# An antibody interface with methylated-DNA–protein-cysteine methyltransferase

The target is an Actinomycetota methylated-DNA–protein-cysteine methyltransferase, or possibly one domain of it.

Target sequence: MAAITDEQVETVRALVASVPSGAVTTYGDIADAAGLPSPRIVAWIMRTDSSDLPWHRVIRASGRPAPHLATRQLERLRAEGVLARDGRIALAEYRHTF

The binder is an antibody Fv, with heavy (HC) and light (LC) chains each numbered sequentially.

Starting sequences: VH: EVQLVQSGAEVKKPGASVKVSCKASGYTSTSYFIHWVRQAPGQGLEWIGGIITGVNIIVYRRKFQGRVTMTADTSTSTVYMELSSLRSEDTAVYYCAREGDHYALDVWGQGTLVTVSS VL: DVQVTQSPSSLSASVGDRVTITCRSSQSLKDSYGKTGLSWYLHKPGKAPQLLIYEASNRASGVPDRFSGSGSGTDFTLTISSLQPEDFATYYCMQYDDTPDTFGQGTKVEIK

The site centers on a target helix carrying Arg40, Trp44 and Arg47. It is flanked by the N-terminal segment, Met1 to Val9, and by a surface that includes Gly28, Arg60 and Pro67. All structures and outcomes are computed rather than measured, so every effect on binding is a prediction. Each variant is built on and compared with the incumbent, the best design so far.

## The flanks of the site

HC Ser31→His/LC Tyr33→Arg ranks worse than the starting design. The serine hydrogen-bonds to the backbone of target Ile4, while the tyrosine rests against target Tyr27 and Pro39. The variant cannot be placed reliably on the target, so its contacts are unknown and neither mutation can be singled out.

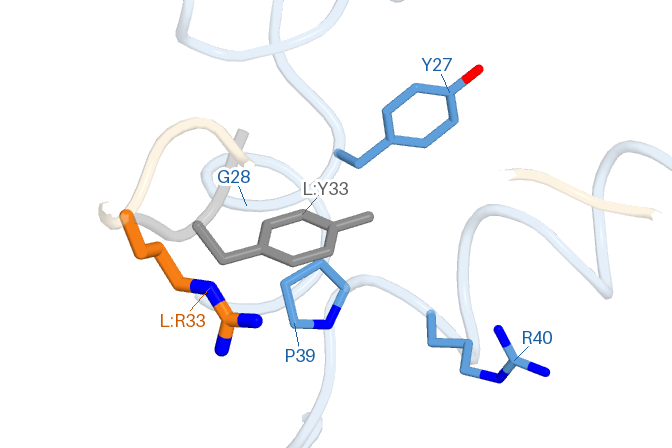
LC Tyr33→Arg overlaid on the incumbent's pose near target Tyr27 and Pro39, with the old side chain gray, the new one orange and target residues blue. The close-ups each come from a single predicted structure, whose polar contacts are dashed; a bond that most other predictions lack is treated as absent in the text.

HC Ser31→Asn/HC Val55→Ile also underperforms in silico. The valine fits against target Ile4, Thr5 and Val9, close to the serine's contacts with Ala3 and Ile4. Both replacements are larger and may crowd this segment, but there is no dependable pose to confirm it.

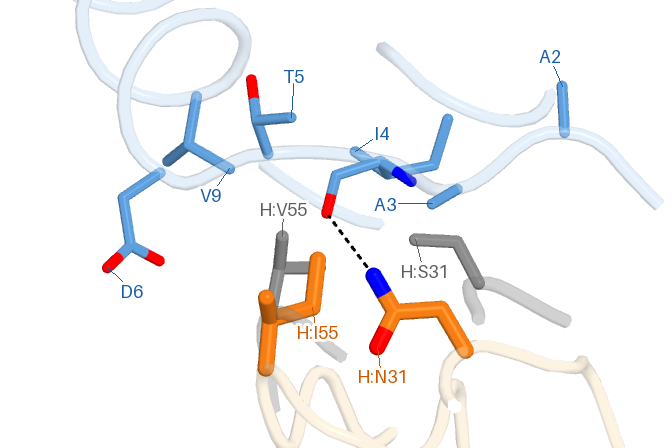
HC Ser31→Asn/HC Val55→Ile beside target Ala3, Ile4, Thr5 and Val9.

LC Ser32→Asp/LC Tyr33→Ser ranks better and becomes the incumbent. Where LC Ser32 only grazes target Arg60, the aspartate hydrogen-bonds to the backbone of target Gly28 and Ala61. The new serine keeps none of the tyrosine's steady contacts, which suggests that the backbone bonds outweigh the loss of the ring.

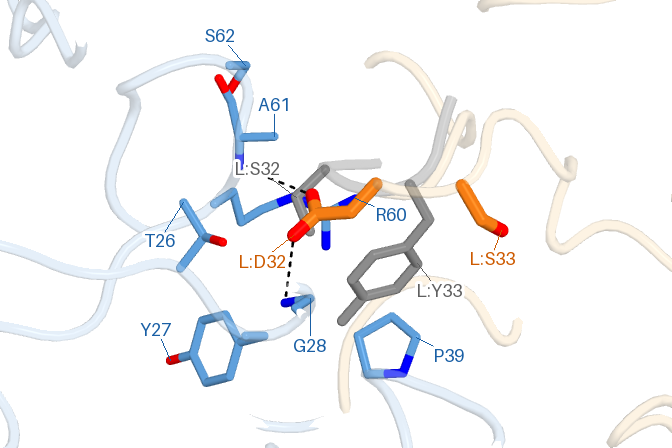
LC Ser32→Asp/LC Tyr33→Ser with target Tyr27, Gly28, Pro39, Arg60 and Ala61.

## Around the central helix

HC Tyr103→Phe/LC Thr99→Leu is predicted to be helpful, and both mutations are carried forward. Without its hydroxyl, the HC ring keeps target Ser38 and Arg40 and adds nonpolar Met1 and Ile41. The leucine trades threonine's hydrogen bond to target Trp44 for packing against Ala43 and Trp44, while preserving the packing and backbone hydrogen bond with Arg47. Better hydrophobic contact plausibly explains the gain, though the two contributions cannot be separated.

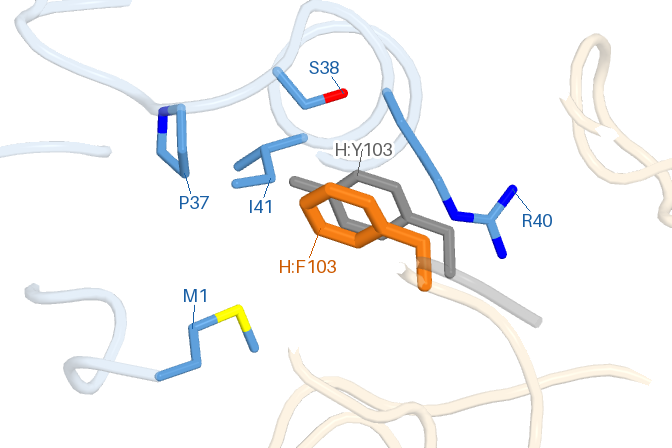
HC Tyr103→Phe among target Met1, Ser38, Arg40 and Ile41.

With HC Ile57→Ser/LC Leu99→Glu, the design ranks far worse. In the incumbent, the isoleucine lies against target Trp44 and Thr48, and the leucine also covers Trp44. No reliable pose emerges, but two polar replacements probably deprive the indole of its nonpolar surroundings.

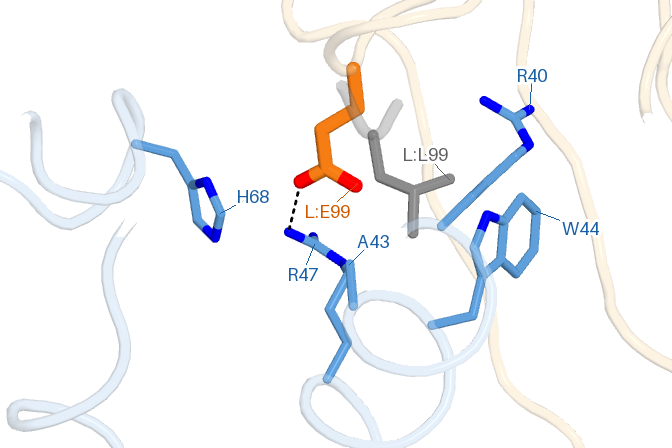
LC Leu99→Glu near target Ala43, Trp44 and Arg47.

HC Phe33→Ile/HC Asp101→Ser is predicted to be harmless, and the incumbent stays. The isoleucine retains target Trp44 but loses phenylalanine's reach to Met1 and Ile4. The serine gives up aspartate's hydrogen bond to the Met1 backbone. Either these contacts matter little or the mutations offset each other.

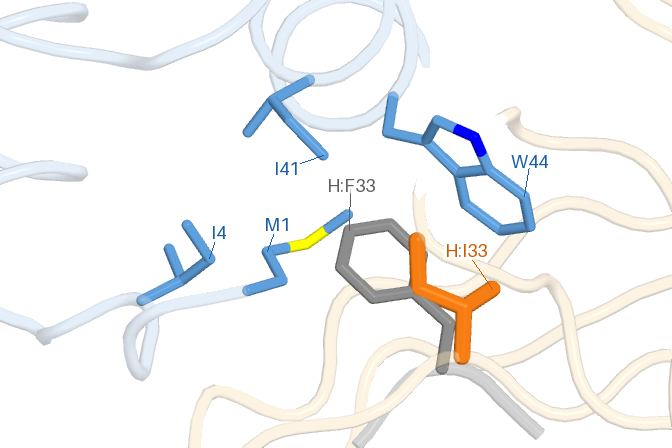
HC Phe33→Ile with target Met1, Ile4, Ile41 and Trp44.

HC His35→Ile/HC Gly50→Tyr underperforms severely in silico. The histidine sits against target Trp44, which the glycine just brushes. A tyrosine in place of glycine may occupy space the indole needs, although losing histidine could also matter, and the variant has no trustworthy pose.

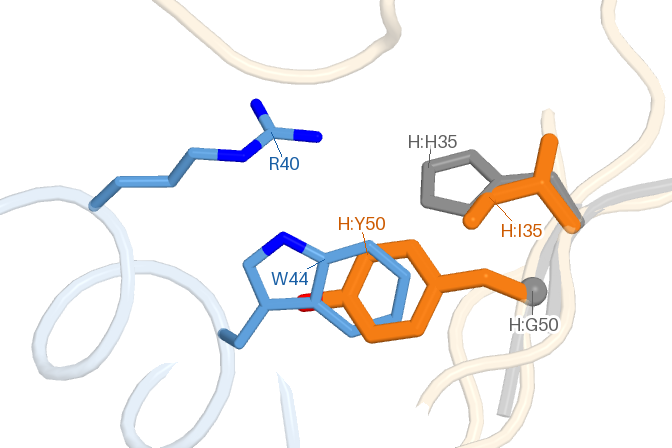
HC His35→Ile/HC Gly50→Tyr overlaid on the incumbent's pose beside target Arg40 and Trp44.

The pair HC Phe103→Leu/LC Leu99→Asp is predicted to be harmful. Of the phenylalanine's partners, the new leucine keeps only target Ser38. The aspartate forms a hydrogen bond to target Trp44 and a salt bridge with Arg47 in place of nonpolar packing. Charged groups pay a price for shedding water, and these new bonds apparently fail to cover the combined losses.

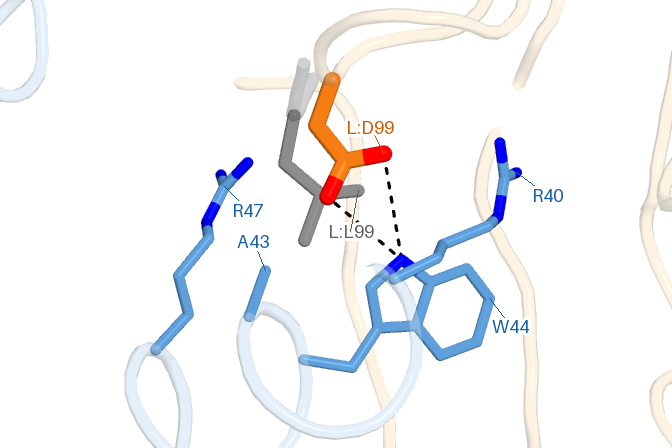
LC Leu99→Asp near target Ala43, Trp44 and Arg47.

## The CDR1 loops at target Trp44 and Pro39

HC Phe33→Ile/LC Ser33→Tyr outperforms the incumbent in silico and replaces it. The isoleucine again keeps only target Trp44. Whereas the serine scarcely reaches target Pro39, the restored tyrosine spreads over Gly28, Asp32, Ser38 and Pro39 and hydrogen-bonds to target Asp32. Elsewhere, LC Gln27 gains target Pro67 and HC Ile52 loses target Ile4. The tyrosine's broad ring and hydroxyl offer a plausible explanation, but neither mutation is tested alone.

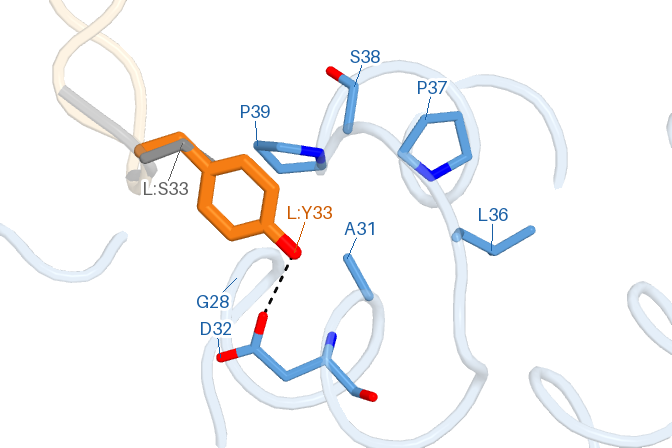
LC Ser33→Tyr with target Gly28, Asp32, Ser38 and Pro39.

HC Ile33→Leu/LC Tyr33→Asp ranks worse. Leucine still meets target Trp44, but the aspartate retains only Pro39 from the tyrosine's patch and may be repelled by target Asp32. HC Trp47 gains contact with target Trp44, while HC Phe103 loses target Met1 and LC Asp31 loses target Pro39.

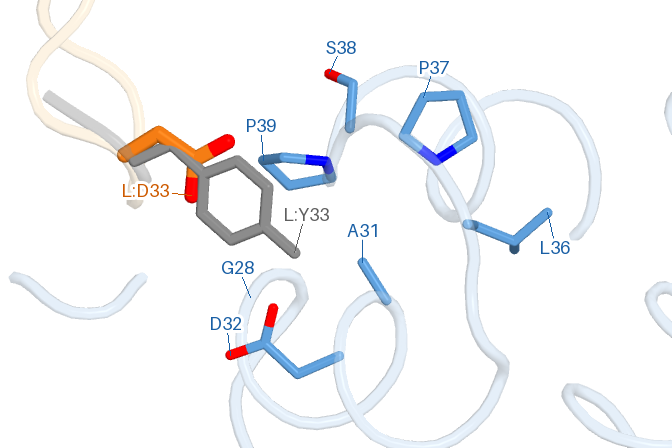
LC Tyr33→Asp beside target Gly28, Asp32, Ser38 and Pro39.

## The target's N-terminus and Arg60–Pro67 region

HC Val55→Thr/LC Asp98→Leu underperforms in silico. Threonine resembles valine in shape but is more polar, and packing along target Ile4, Thr5, Asp6 and Val9 dwindles to glancing contact. The leucine still touches target Arg60 and Pro67 but cannot make aspartate's salt bridge to the arginine. Either loss could account for the result. HC Ser31 and LC Gln27 also lose packing contacts, although HC Ile33 gains target Met1.

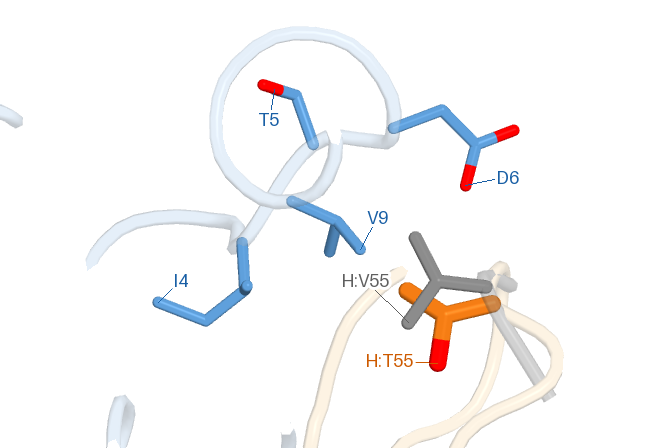
HC Val55→Thr against target Ile4, Thr5, Asp6 and Val9.

HC Ser31→Asp/HC Ile52→Thr ranks about level and is not retained. The aspartate keeps target Ala3 but loses Ile4, and threonine contacts target Trp44 as isoleucine does. Shifts elsewhere may balance out: target Arg47 packs with HC Ile57 instead of LC Leu99, and LC Tyr33 adds contacts with target Ala31 and the Leu36 backbone.

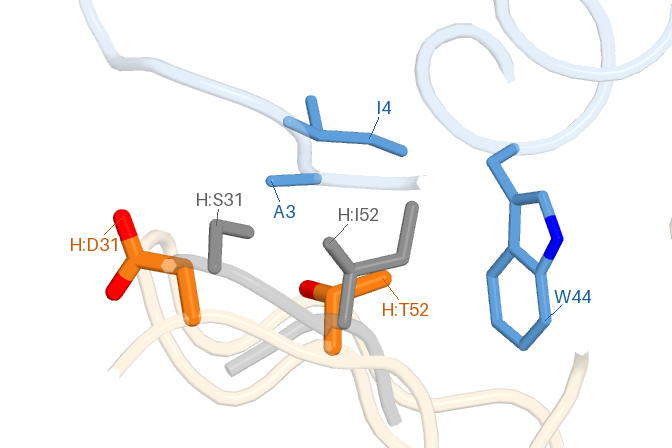
HC Ser31→Asp/HC Ile52→Thr with target Ala3, Ile4 and Trp44.

At the same positions, HC Ser31→Ala/HC Ile52→Phe is predicted to be harmless, leaving the incumbent in place. Alanine likewise touches only target Ala3, while the larger phenylalanine spans Trp44 and Ile4. Both positions seem to accept varied chemistry, at least in these pairings.

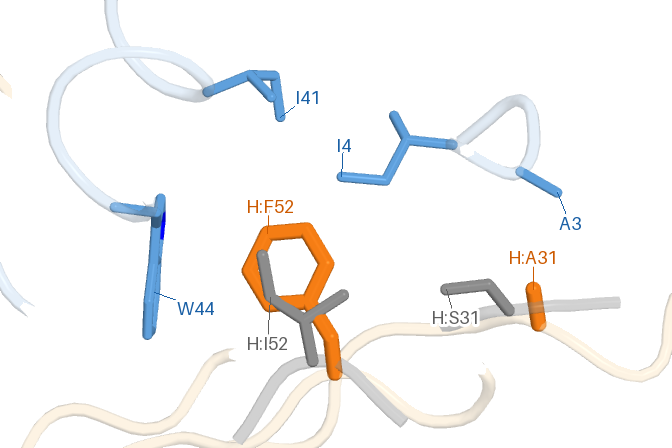
HC Ser31→Ala/HC Ile52→Phe near target Ala3, Ile4, Ile41 and Trp44.

HC Ser31→Thr/LC Asp98→Glu leaves the ranking essentially unchanged and is set aside. Threonine preserves contact with target Ala3 and Ile4 and adds a hydrogen bond to the Ile4 backbone. Glutamate maintains the salt bridge to target Arg60 and the contact with Pro67, suggesting that charge matters more than length here.

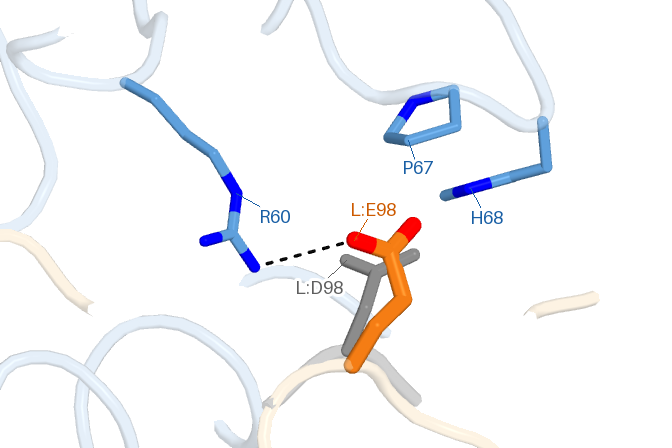
LC Asp98→Glu beside target Arg60, Pro67 and His68.

LC Gln27→Asp/LC Asp101→Val also ranks about the same and is not carried forward. Either residue at LC position 27 touches target Pro67, but valine forfeits the salt bridge to target Arg40. That bridge may be dispensable because HC Glu99 also pairs with the arginine. New packing by HC Ile33, HC Ile52 and LC Val2 could also compensate.

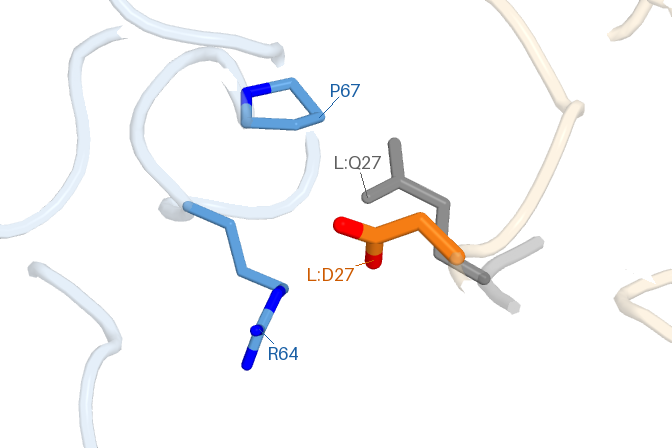
LC Gln27→Asp near target Arg64 and Pro67.

HC Ile33→Phe/HC Asp101→Trp is predicted to be very harmful. The incumbent's isoleucine contacts target Trp44 and its aspartate bonds to the Met1 backbone, whereas the variant cannot be positioned with confidence. Since earlier incumbents accommodate HC Phe33, the likelier problem is tryptophan's bulk, alone or together with the phenylalanine.

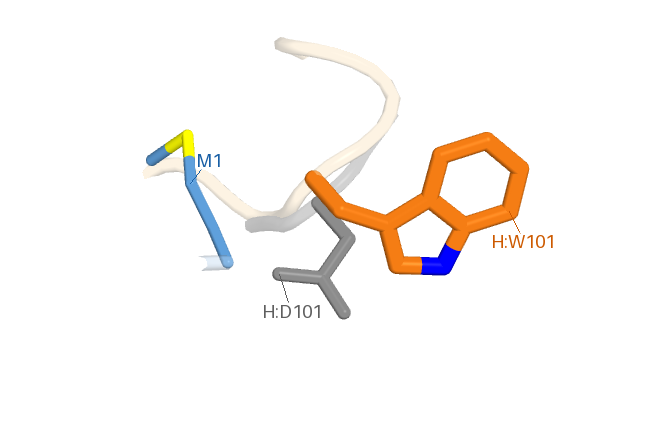
HC Asp101→Trp overlaid on the incumbent's pose at target Met1.

## The whole interface

The best design is the incumbent formed by HC Phe33→Ile/LC Ser33→Tyr. It ranks far better than the start, and its interface is predicted with confidence. Its net mutations are HC Phe33→Ile/HC Tyr103→Phe/LC Ser32→Asp/LC Thr99→Leu.

Final sequences: VH: EVQLVQSGAEVKKPGASVKVSCKASGYTSTSYIIHWVRQAPGQGLEWIGGIITGVNIIVYRRKFQGRVTMTADTSTSTVYMELSSLRSEDTAVYYCAREGDHFALDVWGQGTLVTVSS VL: DVQVTQSPSSLSASVGDRVTITCRSSQSLKDDYGKTGLSWYLHKPGKAPQLLIYEASNRASGVPDRFSGSGSGTDFTLTISSLQPEDFATYYCMQYDDLPDTFGQGTKVEIK

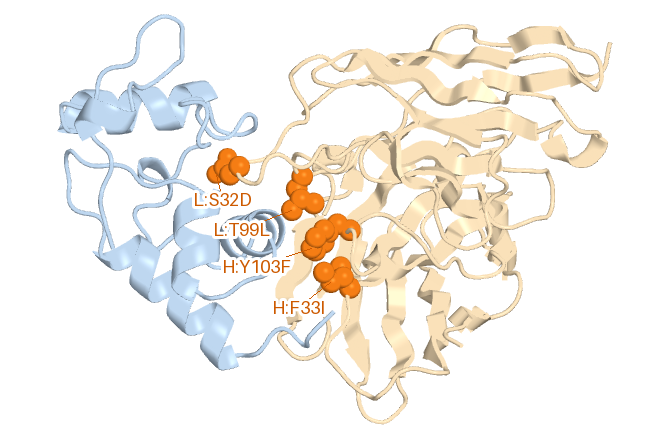
The final complex, with the target pale blue, the binder pale orange and side chains that differ from the start as orange spheres.

The predictions favor a largely nonpolar enclosure for target Trp44, supplied by HC Ile33, Ile57 and Val59 and LC Leu99. HC Phe103 provides an aromatic face for target Met1, Arg40 and Ile41, and HC Val55 a compact hydrophobic contact for target Ile4 and Val9. Around this core they favor acidic side chains: HC Glu99 at target Arg40, LC Asp97 and either acid at LC position 98 at target Arg60, and LC Asp32 at the backbone of target Gly28 and Ala61. LC Tyr33 suits the patch around target Pro39.

HC positions 31 and 52 and LC positions 27 and 101 appear more permissive. Because the mutations come in pairs, individual preferences remain inferences. With that limit, the predictions argue against acids at LC position 99, charge at LC position 33, smaller or more polar side chains at HC positions 55, 57 and 103, and bulky rings at HC positions 50 and 101.